Scientist: The target is an AraC/XylS-type helix-turn-helix domain-containing protein from Ruegeria, possibly just one domain of it.

Its sequence is: MPGQNAERRVDIVALTDVVDALVRDGRATIQSVAKEMGMSSRSLQRYLAVSGFTFSDIRNQAVNHAAMTMLTHSELSIAAVSKRLGYNNPSSFTRAFVRWNGATPGIYRRQMLKKKS

The starting minibinder, of 81 residues, is: SKEEEEDELLAKVGSIVVKEVKEHPEEVKEVLKDPDYVEQLKLLNKVFDKLEKKGKLSKSQKKQHKILKKLLNLAKEIQKQ

In silico complex, binder last:
Amino acid sequence: MPGQNAERRVDIVALTDVVDALVRDGRATIQSVAKEMGMSSRSLQRYLAVSGFTFSDIRNQAVNHAAMTMLTHSELSIAAVSKRLGYNNPSSFTRAFVRWNGATPGIYRRQMLKKKS
Amino acid sequence: SKEEEEDELLAKVGSIVVKEVKEHPEEVKEVLKDPDYVEQLKLLNKVFDKLEKKGKLSKSQKKQHKILKKLLNLAKEIQKQ
């Protein structure tokens, strides 16, 4: 049955772990993730298209988790967090963060630091 | 639209911020010393400005918009110090 393994398969857990590691340096692109997965960008793109997942959604989830961590466990400015995570400007980051969390990054940080005290 | 949904969500966040300021007036000068916090208030104010021009603010939100502008004016005074 030689034709049974014609389709490349990707371990979703491994993909998520690679994306999580790369967003913290602003390096989570389909090219960099494919390289870390040991596959071509084209193979990864085909997998995602066939599977119905978007790379953007996977990256955004990882970016949100990294953002929450940086906001509460560092003293980086909102602009610095935005830049570290690969946003062109703080306003774009802020709008995305509000969509994900229901609070702006600055208000989120203040609320979390008050709970610690 | 997606942009309209984001603007409405940001306005709800702006309303929450104004309510918290009213409930804790003693903290206002401290939070307005934080430039990151002030930049977030400026973003929220731009959203209120946009929605007001479209006639989409409730009566309560119009009052909150005025309070937000007063907070931004106070922030300018504090940052001149």
């Amino acid at each position: 049955m030689p034709g049974q393994n014609a389709e490349r398969r990707v371990d979703i857990v491994a993909l998520t772990d690679v994306v999580d590691a790369l967003v913290r340096d602003g390096r989570a692109t389909i090219q960099s993730v494919a390289k870390e997965m040991g596959m071509s960008s084209r193979s990864l793109q085909r997998y995602l298209a066939v599977s119905g997942f978007t790379f953007s959604d996977i990256r955004n989830q990882a970016v949100n988790h990294a953002a929450m961590t940086m906001l509460t466990h560092s003293e980086l400015s909102i602009a610095a967090v935005s830049k570290r995570l690969g946003y062109n400007n703080p306003s774009s980051f802020t709008r995305a963060f509000v969509r994900w969390n229901g609070a702006t990054p600055g208000i989120y940080r203040r609320q979390m630091l008050k709970k610690k005290s | 639209s997606k942009e309209e949904e984001e603007d409405e969500l940001l306005a709800k966040v702006g309303s929450i911020v104004v309510k918290e300021v009213k409930e804790h007036p003693e903290e206002v000068k401290e939070v307005l010393k934080d430039p990151d916090y002030v930049e977030q208030l400026k973003l929220l104010n731009k959203v209120f400005d946009k929605l007001e021009k479209k006639g989409k603010l409730s009566k309560s939100q119009k009052k909150q918009h005025k309070i937000l502008k007063k907070l931004l004016n106070l922030a300018k005074e504090i940052q001149k110090q």

Where does it sit?

Colleague: Binder helices 1 and 3, with some help from helix 2, cover the target around Ser77 and Ile78 and from Thr94 to Lys114. That surface mixes hydrophobic side chains, threonines and positive charges. Nothing here is measured: the structures and all effects on binding are computed.

Scientist: Take V21A in binder helix 1, where Val21 has no lasting target contact. Which binds more tightly, the mutant or the start?

Colleague: Neither; they are predicted to be equivalent. Ala21 also stays clear of the target, which probably explains the tolerance. The start remains the baseline, meaning the best design so far.

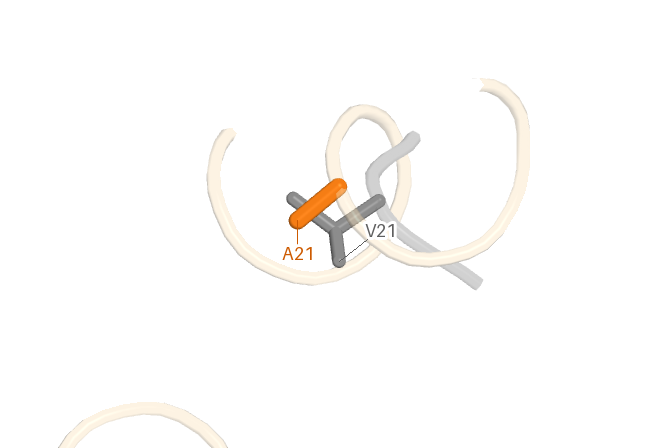
V21A has no target residue near enough to draw; close-ups show old side chains in gray, new ones in orange and target residues in blue. Each close-up shows one of several predicted models, with close polar atoms joined by dashes; only those that persist from model to model count as bonds in the text.

Scientist: In binder helix 3, Leu43 rests on the target's Thr94. Any penalty from L43I?

Colleague: None is predicted, and no bonus either. Ile43 keeps that contact and adds target Ser91, so the two similar hydrophobic shapes seem to serve equally well. Leucine stays.

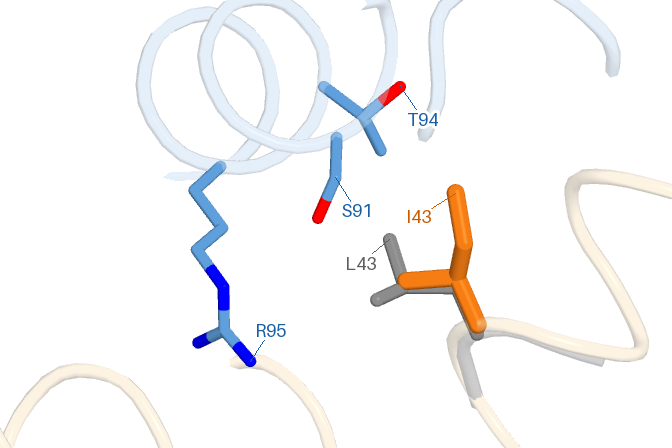
L43I with target Ser91, Thr94 and Arg95.

Scientist: On the same helix, Gln40 hydrogen-bonds to target Thr94 and Thr104 and lies against the latter. Does Q40E damage binding?

Colleague: It doesn't; predicted binding improves. Glu40 keeps its hold on Thr104 and trades the Thr94 bond for one to the backbone of target Gly106, while binder Tyr37 loses target Ile107. A carboxylate is a strong acceptor for a backbone NH, which may explain the gain. Q40E joins the baseline.

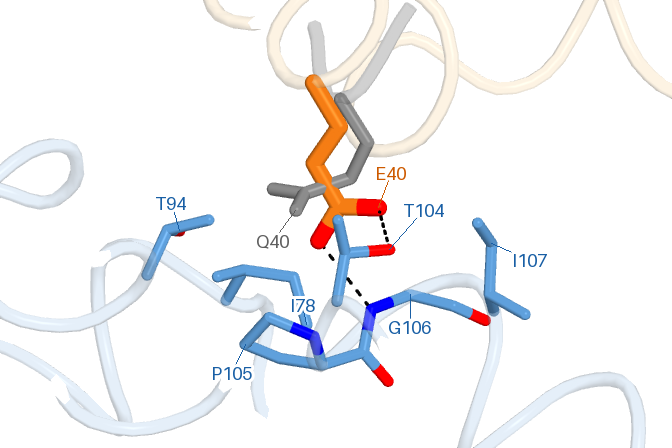
Q40E with target Thr94, Thr104, Gly106 and their neighbors.

Scientist: Glu27, in binder helix 2, forms salt bridges with target Arg110 and Lys114. How does E27T compare with the baseline?

Colleague: They look equivalent in the predictions. Thr27 makes no stable contact, and binder Glu20 also loses its bridge to target Arg110. Perhaps these ion pairs barely repay the cost of shedding water. The replacement isn't kept.

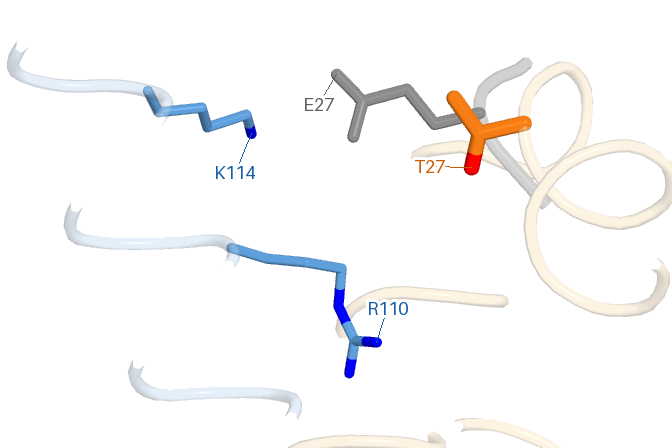
E27T with target Arg110 and Lys114.

Scientist: Asp36, in binder helix 3, touches target Ile78 and hydrogen-bonds to its backbone. Is there a cost to D36A?

Colleague: Yes, a predicted penalty. Ala36 still touches Ile78, but its methyl group cannot make the hydrogen bond, the likely source of the loss. Aspartate stays.

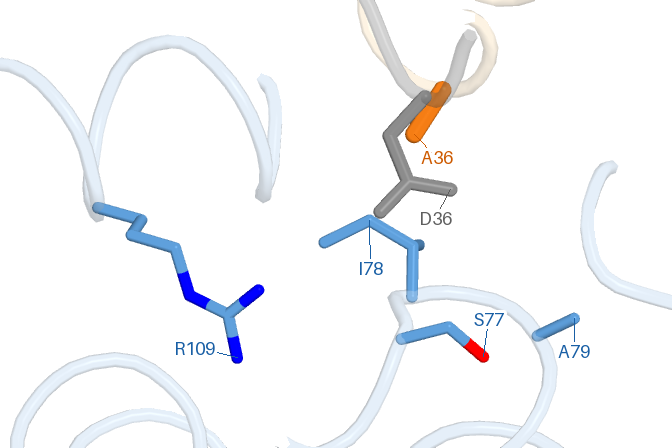
D36A with target Ser77, Ile78, Ala79 and Arg109.

Scientist: Binder Glu40 bonds to target Thr104 and the Gly106 backbone. Does E40Y hurt?

Colleague: It does; predicted binding suffers badly. The mutant has no reliable placement on the target, so its contacts are unknown. The bulky ring presumably cannot reproduce the carboxylate's close polar fit. Glutamate is retained.

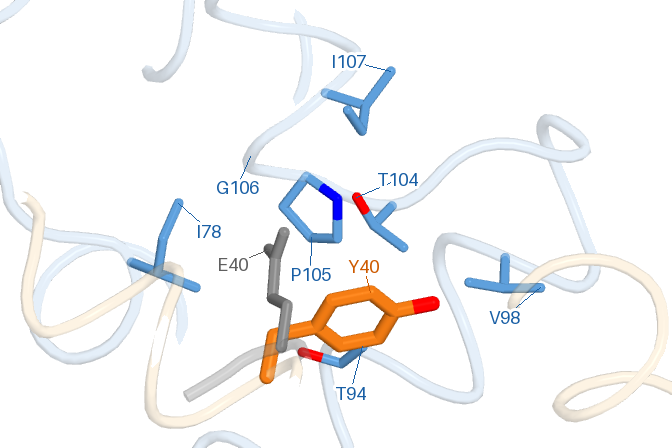
E40Y with target Thr104, Pro105, Gly106 and surrounding residues.

Scientist: Val13, in binder helix 1, only grazes target Val98, Gly102, Thr104 and Ile107. Which holds tighter, V13Y or the baseline?

Colleague: The baseline is predicted to, so it stands. Tyr13 presses against Thr104 and Ile107, binder Leu9 gains target Arg99, and binder Glu6 stops leaning on target Arg95. The large ring may shift the helix out of its better seating.

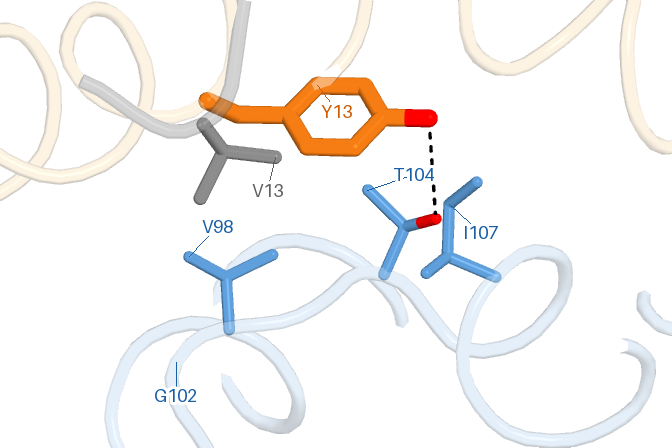
V13Y with target Val98, Gly102, Thr104 and Ile107.

Scientist: A turn earlier, binder Leu9 lies against target Val98. Any penalty from L9A?

Colleague: None; it's a predicted bonus. Ala9 only brushes Val98, but binder Val13 now settles against that residue, while binder Glu6 loses a salt bridge to target Arg95. Less bulk may let the helix sit more snugly. L9A is carried forward with Q40E.

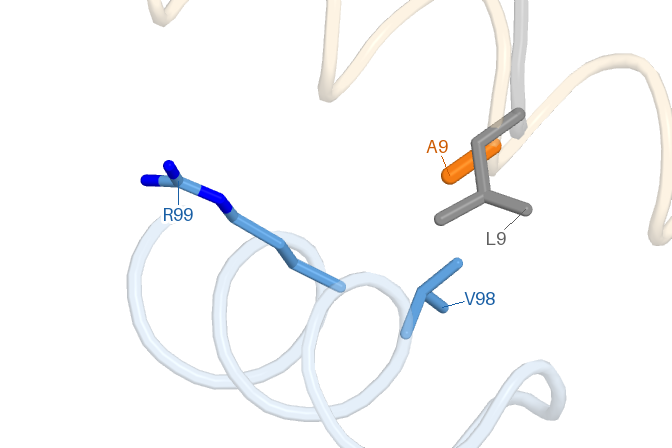
L9A with target Val98 and Arg99.

Scientist: In this baseline, binder Glu27 pairs with target Lys114. Does reversing the charge with E27K damage binding?

Colleague: No, modelled binding improves. Lys27 has no persistent partner. Binder Asp36 gains contact with target Ser77, and binder Glu20 loses a hydrogen bond to target Gln111. Threonine also removes the acid yet brings no gain, and the contacts don't clearly explain the difference. E27K enters the baseline.

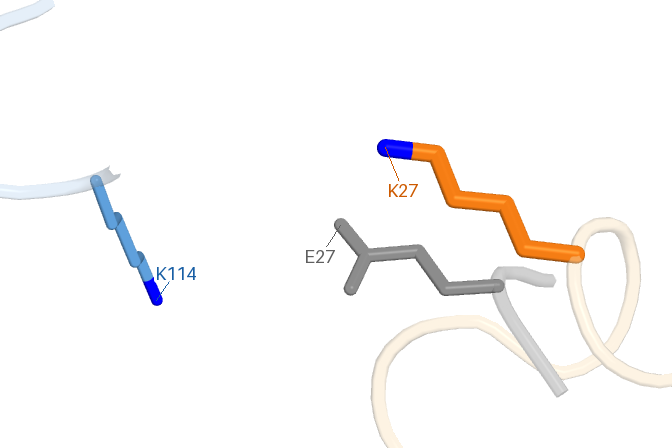
E27K with target Lys114.

Scientist: Ile16, in binder helix 1, meets target Ile107. Between I16K and the baseline, which binds better?

Colleague: The baseline, by prediction. Lys16 instead hydrogen-bonds to the backbone of target Gly102. Target Arg110 swaps binder Glu20 for binder Asp34, and binder Asp36 leaves target Ser77. The new polar contacts probably don't make up for the lost hydrophobic one, and isoleucine stays.

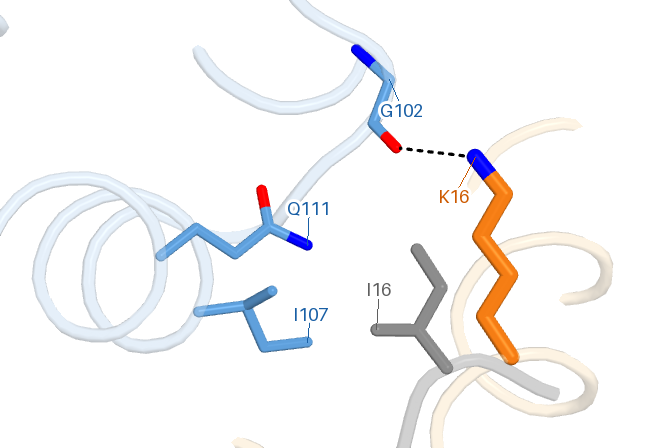
I16K with target Gly102, Ile107 and Gln111.

Scientist: Leu44, in binder helix 3, has no regular contact with the target. Does L44I carry a penalty?

Colleague: It does in the predictions, so it is dropped. Ile44 doesn't engage the target either, yet binder Ile16 and Glu20 lose target Ile107 and Arg110, respectively. Branching near the backbone might disturb how the binder's own helices fit together.

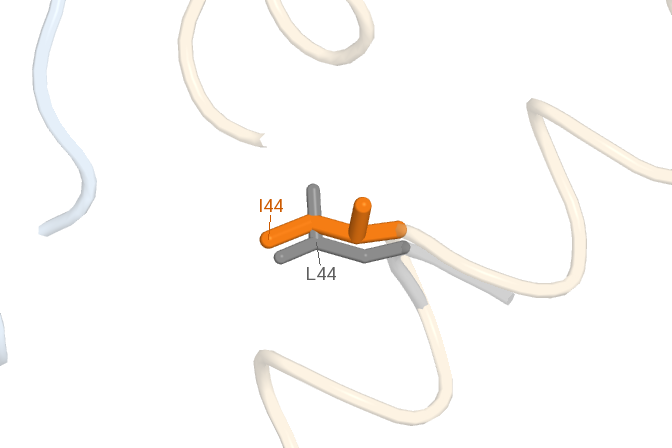
L44I, with no target residue close enough to show.

Scientist: Binder Asp36 now touches target Ser77 and Ile78, bonding to the latter's backbone. Is D36N harmful?

Colleague: Yes, computed binding suffers. Asn36 keeps only the packing against Ile78. Since the size hardly changes, the backbone bond seems to depend on the charged acceptor. The baseline is unchanged.

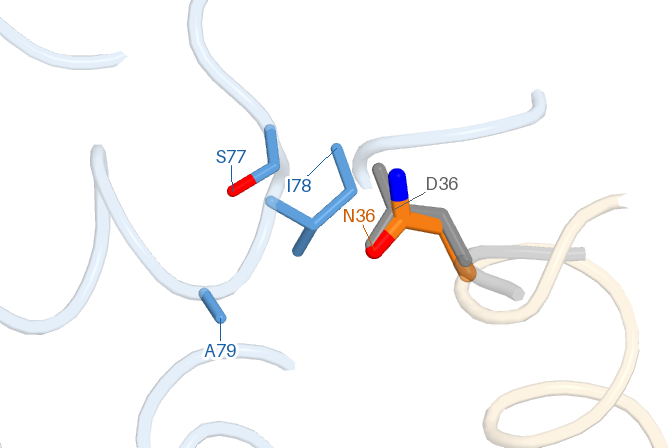
D36N with target Ser77, Ile78 and Ala79.

Scientist: E40T replaces the binder glutamate that reaches target Thr104 and Gly106. Which is tighter, mutant or baseline?

Colleague: The baseline, by a wide predicted margin, and it stays. No trustworthy bound arrangement emerges for the mutant. Threonine can hydrogen-bond, but it is uncharged and probably too short to span the gap.

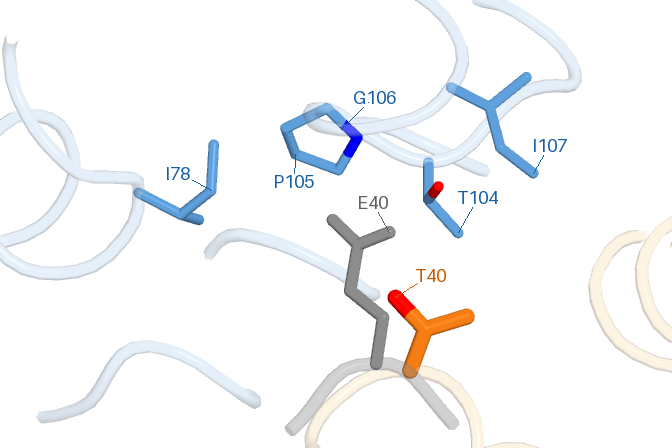
E40T with target Ile78, Thr104, Pro105, Gly106 and Ile107.

Scientist: Glu20, in binder helix 1, forms a salt bridge with target Arg110. Any cost from E20W?

Colleague: Yes, weaker binding is expected. Trp20 finds no steady partner. Binder Tyr37 gains target Gly106 and Ile107, but binder Ile16 loses Ile107, and binder Asp36 loses target Ser77 and its bond to target Ile78. The disturbance appears to spread well beyond the salt bridge. The replacement is discarded.

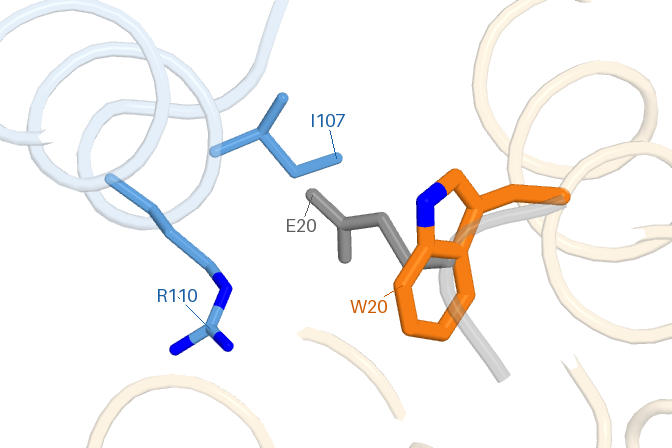
E20W with target Ile107 and Arg110.

Scientist: D36G removes the binder side chain that holds target Ser77 and Ile78. Does that damage binding?

Colleague: It does; predicted binding weakens. Gly36 keeps none of those contacts, though binder Val31 gains target Arg110. As with alanine and asparagine, the missing backbone bond is the likely cause, and glycine may also loosen the helix. Asp36 remains.

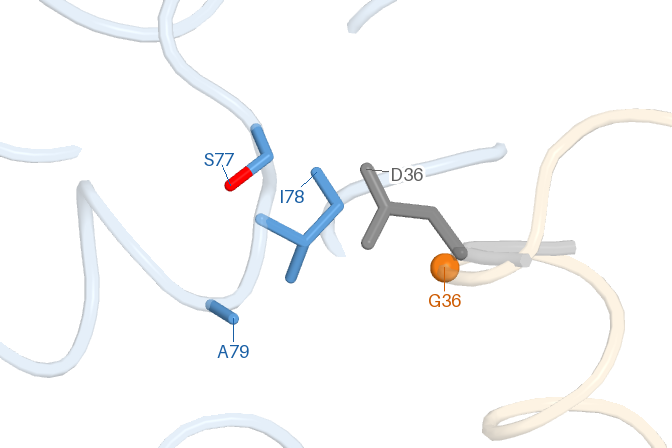
D36G with target Ser77, Ile78 and Ala79.

Scientist: Val17, in binder helix 1, just brushes target Ile107. Does V17M or the baseline bind more tightly?

Colleague: Neither; the predictions are about level. Met17 only skims target Ile107 and Arg110, apparently too lightly to matter. Valine is kept.

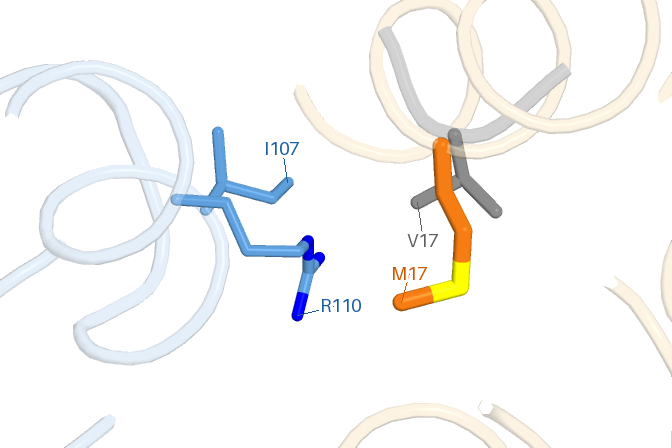
V17M with target Ile107 and Arg110.

Scientist: On that helix, Leu10 nestles against target Arg95 and Val98. Any penalty from L10K?

Colleague: Yes, a large predicted one, and the mutant cannot be placed with confidence. Lysine would put a positive charge into a hydrophobic contact beside an arginine, probably costing both packing and electrostatic fit. Leucine stays.

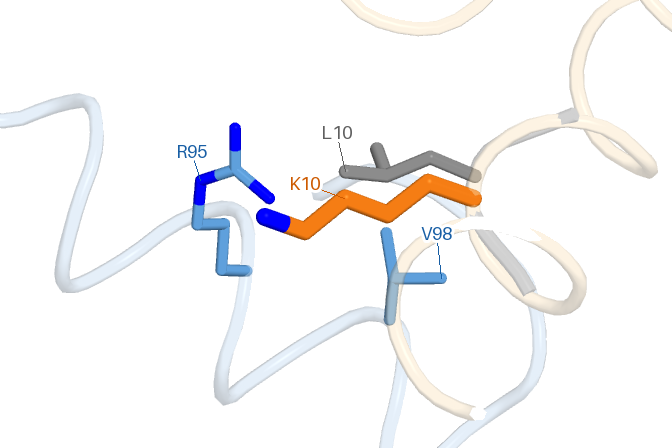
L10K laid onto the earlier design's pose, with target Arg95 and Val98.

Scientist: Binder Glu20 pairs with target Arg110. Does E20I impair binding?

Colleague: Yes, modelled binding suffers, and the baseline stands. Ile20 makes no lasting contact, although binder Val31 picks up Arg110. Both hydrophobic replacements suggest that an acid suits this spot. Still, the same bridge vanishes without penalty in E27T, so it may not be the whole explanation.

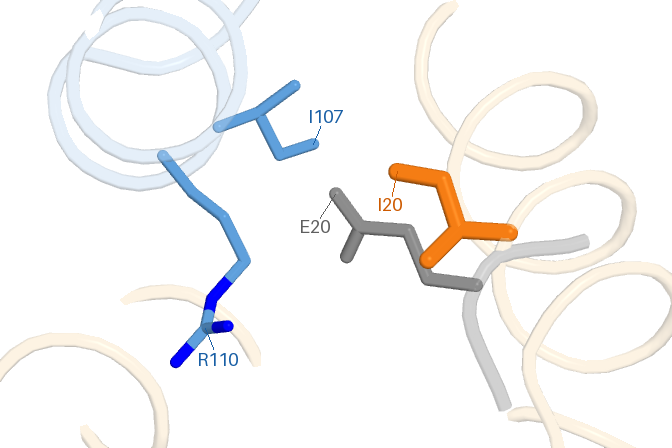
E20I with target Ile107 and Arg110.

Scientist: Which design is best overall?

Colleague: The one combining Q40E, L9A and E27K. It is predicted to bind far better than the start, with a confidently modelled interface.

Its sequence is: SKEEEEDEALAKVGSIVVKEVKEHPEKVKEVLKDPDYVEELKLLNKVFDKLEKKGKLSKSQKKQHKILKKLLNLAKEIQKQ

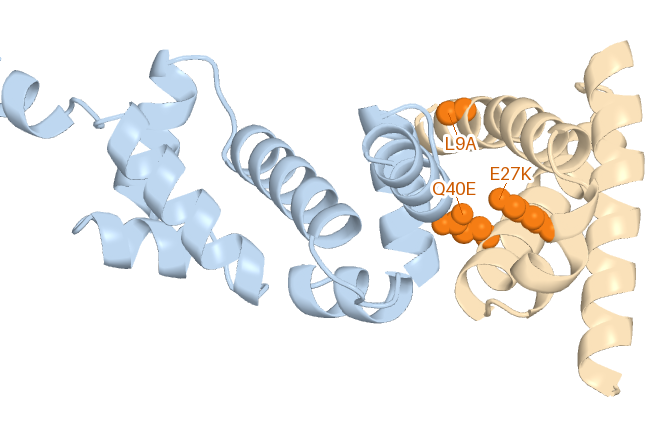
The whole final complex, with the target pale blue, the binder pale orange and side chains that differ from the start as orange spheres.

Scientist: So what does this target want from a binder?

Colleague: The predictions favor two carboxylates on binder helix 3 that reach the target's backbone: Glu40 at Gly106, also bonding to target Thr104, and Asp36 at Ile78. On binder helix 1 they favor hydrophobic side chains of moderate size, with Leu10 against target Arg95 and Val98, Val13 against target Val98 and Ala103, and Ile16 against target Ile107, alongside a small Ala9.

Around these, binder Glu6, Asp7 and Glu20 pair with target Arg99, Arg95 and Arg110, respectively, though only Glu20 is probed by replacement. Not every possible salt bridge helps, since binder position 27 does better with lysine. Binder positions 17, 21 and 43 tolerate the mild changes tried.

Above all, the predictions argue against tyrosine or threonine at binder position 40 and lysine at 10. They also disfavor losing the acid at 36 or 20, a bulky ring at 13, lysine at 16, and isoleucine at 44, even though that position has no steady contact with the target.